Scientist: The target is a DUF427 domain-containing protein from Actinomycetota: MYVSSQIEIEATKRRVTVRIGNTTIAESTRAQRMTEGDLPVRHYLPSEDVMMEMLEPSETITHCPYKGDARYWNVTVEGSEFKDMVWSYSTPLEEVSAIAGLLCFYDERVSLEVGE

The starting antibody Fv is: VH: QVQLVESGGGVVRPGRSLRLSCAASGFTFGEYNMNWVRQAPGKGLEWVAYISAYKGKTYYRDSVKGRFTISRDDSKNTLYLQMNSLRTEDTAVYYCARVLGVLIVPERPSDPMDVWGLGTTVTVSS VL: DIVMTQSPLSLSVTPGEPASISCRSSQSLLLYPGVSFLDWYLQKPGHSPQLLIYLASNRASGVPDRFSGSGSGTEYTLKISRVEAEDVGVYYCMQTVEWPRTFGQGTKLEIK

Co-folded model of the target and the binder:
Amino acid sequence: MYVSSQIEIEATKRRVTVRIGNTTIAESTRAQRMTEGDLPVRHYLPSEDVMMEMLEPSETITHCPYKGDARYWNVTVEGSEFKDMVWSYSTPLEEVSAIAGLLCFYDERVSLEVGE
Amino acid sequence: QVQLVESGGGVVRPGRSLRLSCAASGFTFGEYNMNWVRQAPGKGLEWVAYISAYKGKTYYRDSVKGRFTISRDDSKNTLYLQMNSLRTEDTAVYYCARVLGVLIVPERPSDPMDVWGLGTTVTVSS
Amino acid sequence: DIVMTQSPLSLSVTPGEPASISCRSSQSLLLYPGVSFLDWYLQKPGHSPQLLIYLASNRASGVPDRFSGSGSGTEYTLKISRVEAEDVGVYYCMQTVEWPRTFGQGTKLEIK
């Protein structure tokens, strides 16, 4: 028997800013905010609000039984590469279709600020 | 060569302090979450404290909260454990361990400890 | 806290024979279908622990294929298909579902 997480997704107009060091990688007022049981809150951002030139596709692919297949990107900032820093579900399961194609950064690995 | 080497252990009386260091080499230390795990003489393994990469979020076992502080200096590739108000039950070999973030689901990486140090011995006795 | 209970606590095995170690948790470690947050470690005499199995069934790098892990929910098993002298030591399971992280009490494997 396993413990499943309850997923809730809420669009937010709060400004989400993502930085590594002094470099801004993303800034959006169109995030989809996800809560999932007792996991960290995640902010899924439109690719149009992300500095995609700093991202290079990774070969990493994972599968979430509740969301579908995730693909990953590495981020390069000032010559330093951060492997599998960003993920996205391009074809998520219907229950979480609101995050389709949106990009999510690991809050624990970046400076992520949520304004008012 | 990936390596973790602890130091700073010793013999101290109850109520005193020690600071353990864990020197990392052969990998980009700042990208890894880290644990301290201890083992009392003749006993099993016991998780002590955790610190995340980047933001330095910490967790502690209840018996050391308020007395121990885990910290890191990424510029020196070094993990620390400040141990204050030591008690006899803190007597153990202390290991630092690198957490390998295994990506099964992005929202919740697993936390296996794939590299362990050699350990440093802390003895608290009157 | 999640309590991890290992059995047996001690095991004597003739070289070349199989061994099996059980680990039971007080709560399910299966957070997603097919994904259990349970790791196995071996501590050889006089050495630091080493990772054997992660996420219940995945062998860590360099671990021989005679080691295998299985289980789901609250019950997990580490099997050694043919025990060798170098397998002597204490085996620990550990959960990573919640804080604090907790280990089983250990299973000492010895050669007869």

Every structure and binding effect here is computed rather than measured.

Numbering each chain sequentially, how does the first round go, with heavy-chain p.Lys55Phe/p.Gly101Gln?

Colleague: It ranks higher and becomes the running best. In CDR-H2, Lys55 hydrogen-bonds to the backbone of target Asp107 and Val110, whereas Phe55 lies along target Glu108 to Ser111. In CDR-H3, Gln101 adds a hydrogen bond to target Arg109 where glycine makes no lasting contact. Either edit could be responsible.

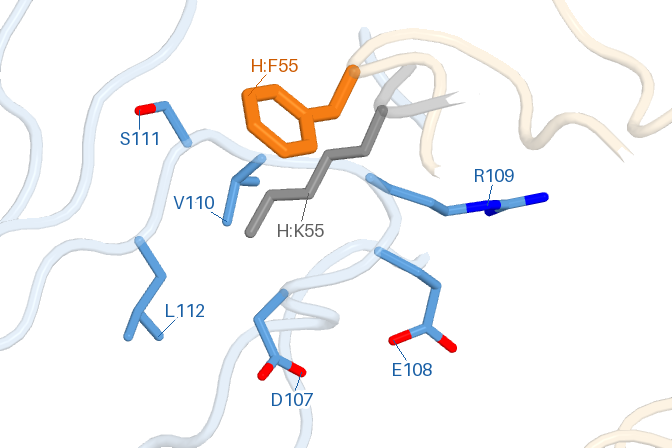
Heavy-chain p.Lys55Phe beside target Asp107 to Leu112, with the old side chain gray, the new orange and target residues blue. Here and below, any dashes link polar atoms that lie close in one sampled model; only those that persist from model to model count as bonds in the text.

Scientist: What about heavy-chain p.Tyr54Phe, next door?

Colleague: That ranks lower. Tyr54 rests against target Phe82, Met85 and Arg109. Only its hydroxyl is removed, so that group seems to matter, but the variant has no reliable pose to show why.

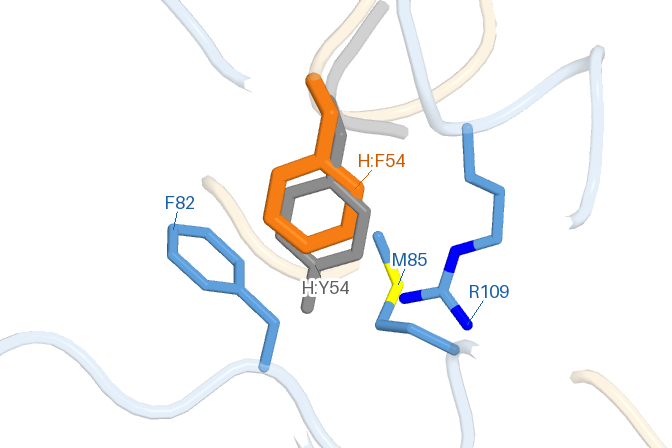
Heavy-chain p.Tyr54Phe with target Phe82, Met85 and Arg109.

Scientist: And heavy-chain p.Tyr54Val/p.Glu107Val?

Colleague: The calculation strongly disfavors it and cannot place the antibody confidently. Glu107, in CDR-H3, forms a salt bridge with target Lys67 and hydrogen bonds with target Tyr44 and Tyr89. Valine cannot supply these, though losing the ring at 54 may also contribute.

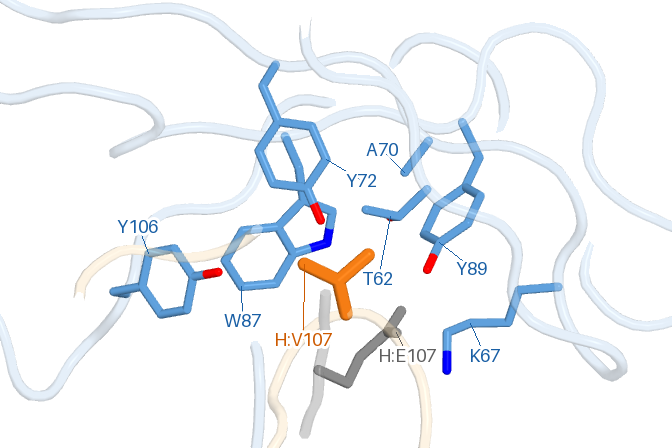
Heavy-chain p.Glu107Val with target Lys67, Trp87 and Tyr89.

Scientist: What does heavy-chain p.Phe55Lys do alone?

Colleague: It ranks far lower, with no dependable pose. Alongside heavy-chain Gln101, phenylalanine is therefore preferred, perhaps for its packing along target Glu108 to Ser111.

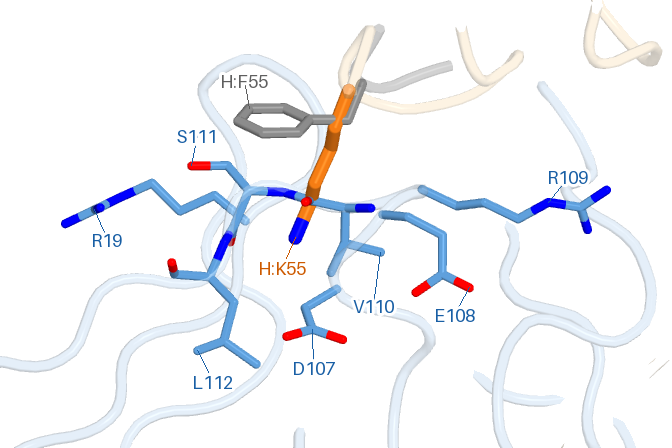
Heavy-chain p.Phe55Lys laid onto the earlier pose, near target Asp107 to Leu112.

Scientist: How about heavy-chain p.Gln101Trp/p.Pro109Thr, both in CDR-H3?

Colleague: It ranks about level, so the running best stays. Trp101 trades the hydrogen bond for packing against target Tyr106, Glu108 and Arg109, while Thr109 loses proline's contact with target Tyr106. Some light-chain contacts also go, so gains and losses may cancel.

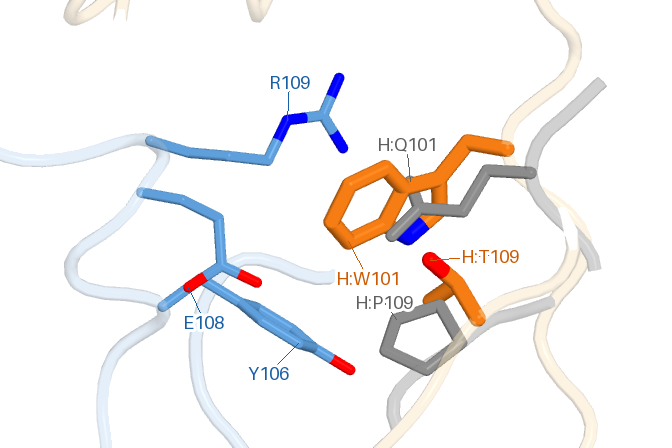
Heavy-chain p.Gln101Trp/p.Pro109Thr with target Tyr106, Glu108 and Arg109.

Scientist: And heavy-chain p.Glu107Arg?

Colleague: It ranks far worse, and no trustworthy pose emerges. A longer, positive side chain replaces the acid paired with target Lys67, plausibly turning attraction into repulsion. Target Glu36 is close by, but apparently cannot compensate.

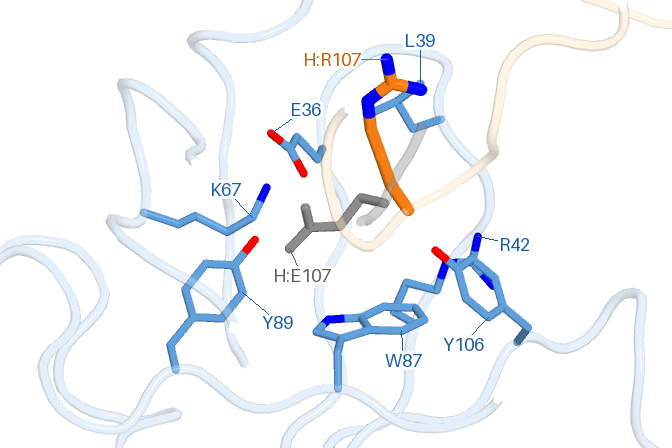
Heavy-chain p.Glu107Arg with target Glu36, Arg42 and Lys67.

Scientist: What happens with light-chain p.Leu30Asp, in CDR-L1?

Colleague: The calculation favors it, and it joins the running best. Leu30 touches target Tyr2, while Asp30 has no steady partner. Nearby, light-chain Leu31 reaches target Leu39 and light-chain Tyr32 gains a hydrogen bond to target Lys67, although heavy-chain Glu107 loses its bond to target Tyr44. The benefit may be indirect, through how the loop settles.

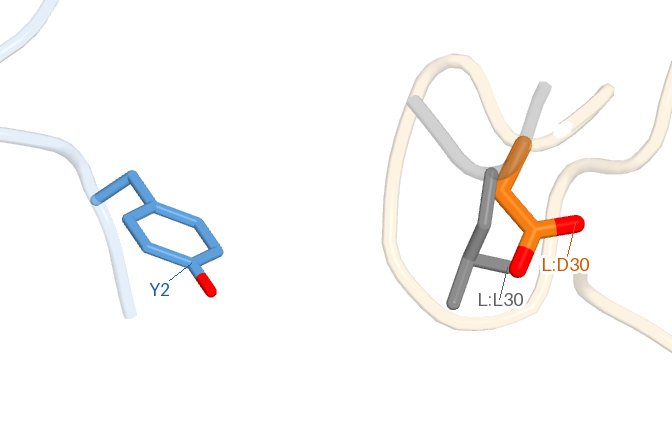
Light-chain p.Leu30Asp with target Tyr2.

Scientist: And heavy-chain p.Phe55Lys/p.Gln101Glu?

Colleague: This ranks better, and both edits carry forward. Lys55 regains its hydrogen bonds to the backbone of target Asp107 and Val110, and Glu101 turns the hydrogen bond with target Arg109 into a salt bridge. Given its poor showing in round four, lysine's value seems to depend on context, which now includes both Glu101 and light-chain Asp30.

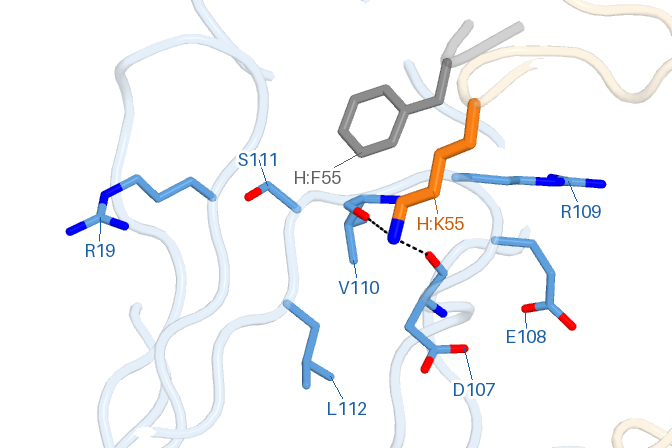
Heavy-chain p.Phe55Lys with target Asp107, Glu108 and Val110.

Scientist: What about heavy-chain p.Leu103Tyr/p.Pro109Asn, in CDR-H3?

Colleague: That pair ranks much lower. Leu103 sits against target Tyr72 and Asp84, but the bulkier tyrosine keeps only Asp84. Asn109 leaves target Tyr106 and merely grazes target Arg109. Heavy-chain Glu107 also loses its backbone hydrogen bond to target Arg42, suggesting that the loop shifts.

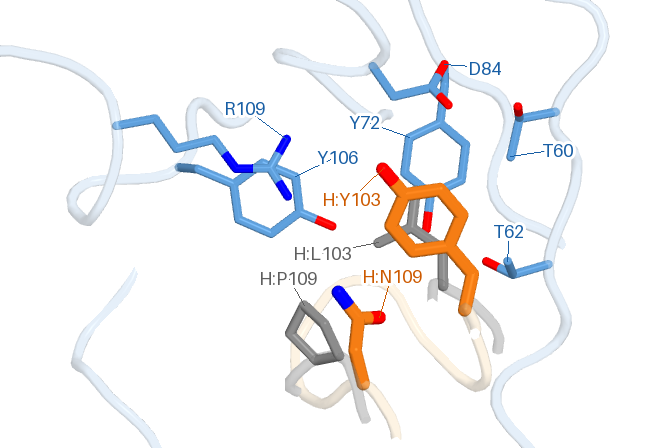
Heavy-chain p.Leu103Tyr/p.Pro109Asn with target Tyr72, Asp84 and Tyr106.

Scientist: How does heavy-chain p.Tyr54Phe/p.Glu107Asp fare?

Colleague: It ranks far worse. Phe54 touches target Arg109 as tyrosine does. Asp107 keeps the salt bridge to target Lys67 but loses the bond to target Tyr89 and the packing against target Leu39 and Lys67. Its shorter reach may matter, though Phe54 is already disfavored alone.

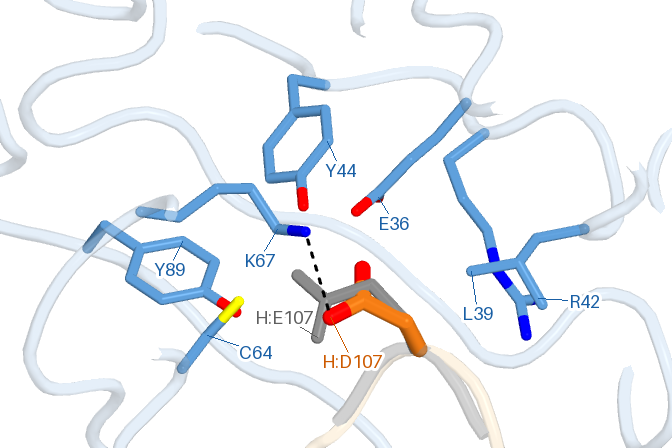
Heavy-chain p.Glu107Asp with target Leu39, Lys67 and Tyr89.

Scientist: And heavy-chain p.Tyr54Phe/p.Pro106Arg?

Colleague: The calculation heavily disfavors it, leaving the pose uncertain. Pro106, in CDR-H3, nestles among target Ala70, Tyr72, Trp87 and Tyr89, with a backbone hydrogen bond to target Tyr106. A long, charged arginine probably fits that aromatic pocket poorly, but its effect is not separated from that of Phe54.

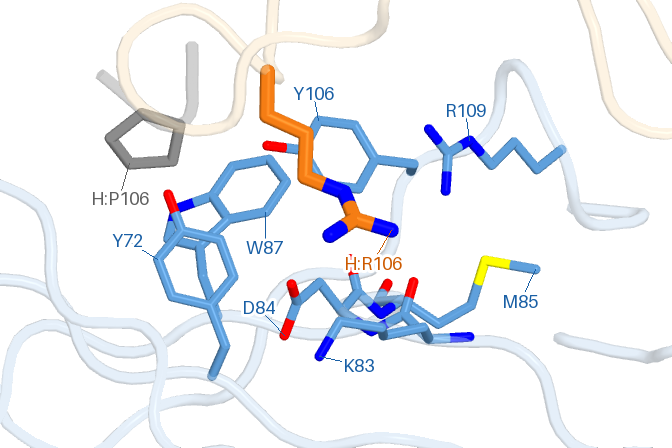
Heavy-chain p.Pro106Arg laid onto the earlier pose, near target Tyr72, Trp87 and Tyr106.

Scientist: What about heavy-chain p.Arg108Leu with light-chain p.Leu31Asp?

Colleague: Together they rank far lower. Leu108, in CDR-H3, keeps arginine's contact with target Leu39, while Asp31 swaps packing against target Val3 for a hydrogen bond to the backbone of target Tyr2. Losses elsewhere may explain more: heavy-chain Pro106 leaves target Tyr89, and hydrogen bonds to target Arg42 and Glu36 disappear.

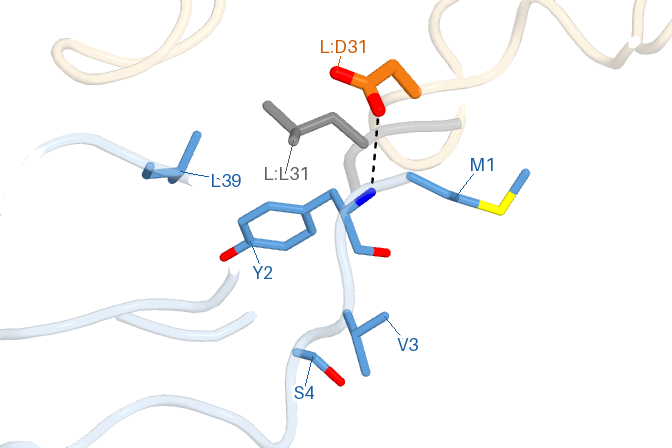
Light-chain p.Leu31Asp with target Tyr2 and Val3.

Scientist: And heavy-chain p.Tyr54Gln with light-chain p.Leu31Tyr?

Colleague: This round ranks much worse. Gln54 keeps the contact with target Arg109 and adds a hydrogen bond, while Tyr31 reaches target Leu39 as well as Val3. Light-chain Tyr32 does lose its bond to target Lys67, but the contacts do not readily explain so large a drop.

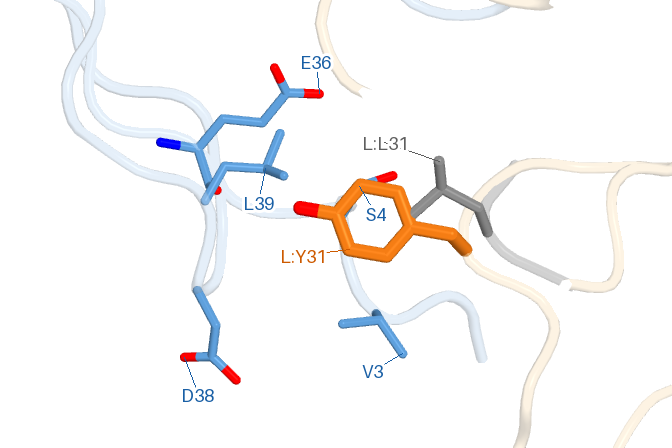
Light-chain p.Leu31Tyr with target Val3 and Leu39.

Scientist: How about light-chain p.Asp30Phe/p.Tyr32Gln?

Colleague: It ranks far lower, without a convincing pose. Asp30 only brushes target Met1 and Tyr2, but Tyr32 lies against target Ser4, Cys64, Pro65 and Tyr66 and hydrogen-bonds to target Glu36 and Lys67. Glutamine probably cannot replace that combination of ring and hydroxyl, although Phe30 may share the blame.

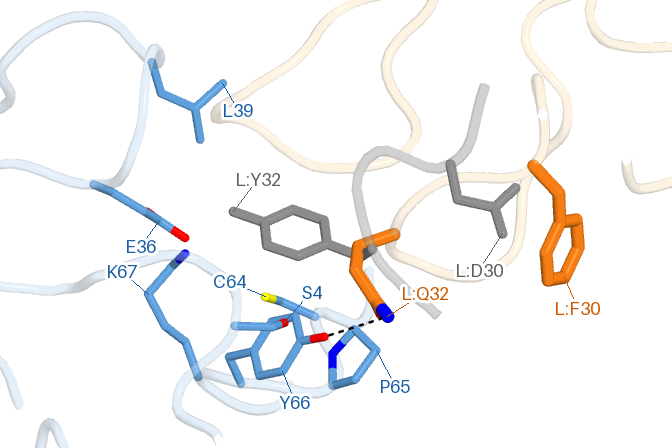
Light-chain p.Asp30Phe/p.Tyr32Gln with target Glu36 and Cys64 to Lys67.

Scientist: What does heavy-chain p.Leu103Lys/p.Glu107Asp do?

Colleague: It is strongly disfavored by the calculation, and its placement is unresolved. Lysine brings a charge where leucine meets target Tyr72 and Asp84, and aspartate shortens the acid that reaches target Lys67 and Tyr89. Either could unsettle CDR-H3.

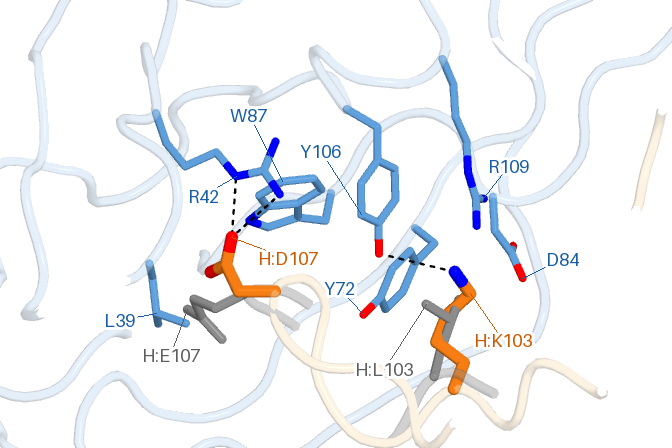
Heavy-chain p.Leu103Lys/p.Glu107Asp with target Arg42, Tyr72 and Asp84.

Scientist: And heavy-chain p.Pro109Met with light-chain p.Pro33Trp?

Colleague: That ranks far worse. Met109 still meets target Tyr106. Pro33 touches target Tyr2 and Tyr66, whereas Trp33 covers target Cys64 to Tyr66, and light-chain Tyr32 loses target Cys64. The large ring may crowd its neighbor, and replacing the prolines may loosen both loops.

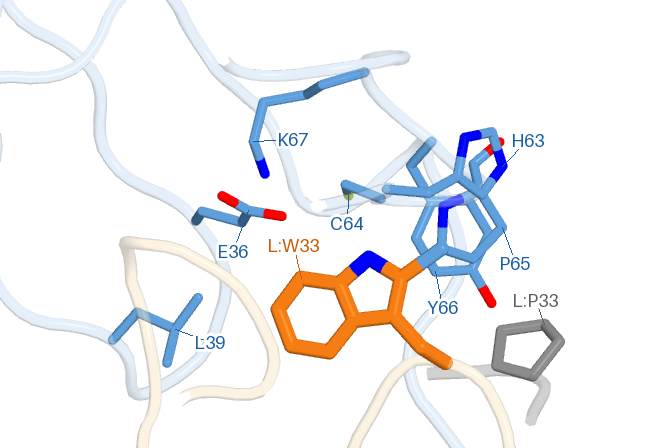
Light-chain p.Pro33Trp with target Cys64, Pro65 and Tyr66.

Scientist: Which design ranks highest overall?

Colleague: The running best from round eight, which ranks far higher than the start. It carries heavy-chain p.Gly101Glu and light-chain p.Leu30Asp, with lysine back at heavy-chain 55, and its interface is confidently predicted. Its sequence is: VH: QVQLVESGGGVVRPGRSLRLSCAASGFTFGEYNMNWVRQAPGKGLEWVAYISAYKGKTYYRDSVKGRFTISRDDSKNTLYLQMNSLRTEDTAVYYCARVLEVLIVPERPSDPMDVWGLGTTVTVSS VL: DIVMTQSPLSLSVTPGEPASISCRSSQSLDLYPGVSFLDWYLQKPGHSPQLLIYLASNRASGVPDRFSGSGSGTEYTLKISRVEAEDVGVYYCMQTVEWPRTFGQGTKLEIK

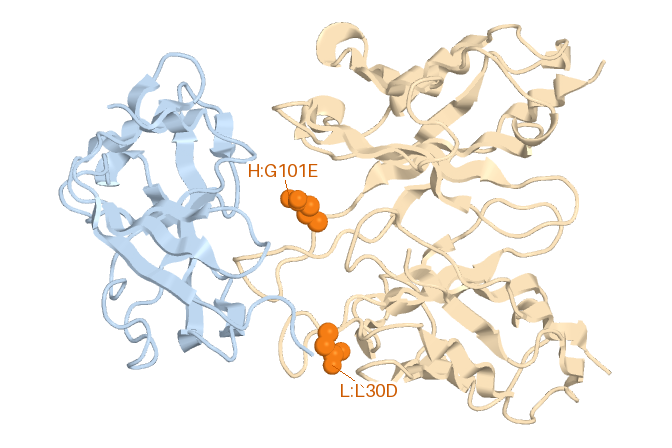
The final complex, with the target pale blue, the antibody pale orange and side chains that differ from the start as orange spheres.

Scientist: So what does this target want from a binder?

Colleague: The predictions favor heavy-chain glutamates at 101 and 107, facing target Arg109 and Lys67. Around them they favor compact, nonpolar heavy-chain residues: Pro106 in the aromatic pocket, Leu103 against target Tyr72 and Pro109 against target Tyr106. In CDR-H2 they favor Tyr54 and, in the final context, Lys55 bonding to the target's backbone. The preferred light-chain loop has Asp30 at the edge of the interface, with Leu31, Tyr32 and Pro33 making the contacts.

They disfavor a positive charge at heavy-chain 107 and removing the hydroxyl of heavy-chain Tyr54. Shortening heavy-chain Glu107, replacing light-chain Tyr32, and adding bulk or charge at the packed leucines and prolines also look best avoided, though that evidence comes only from paired edits.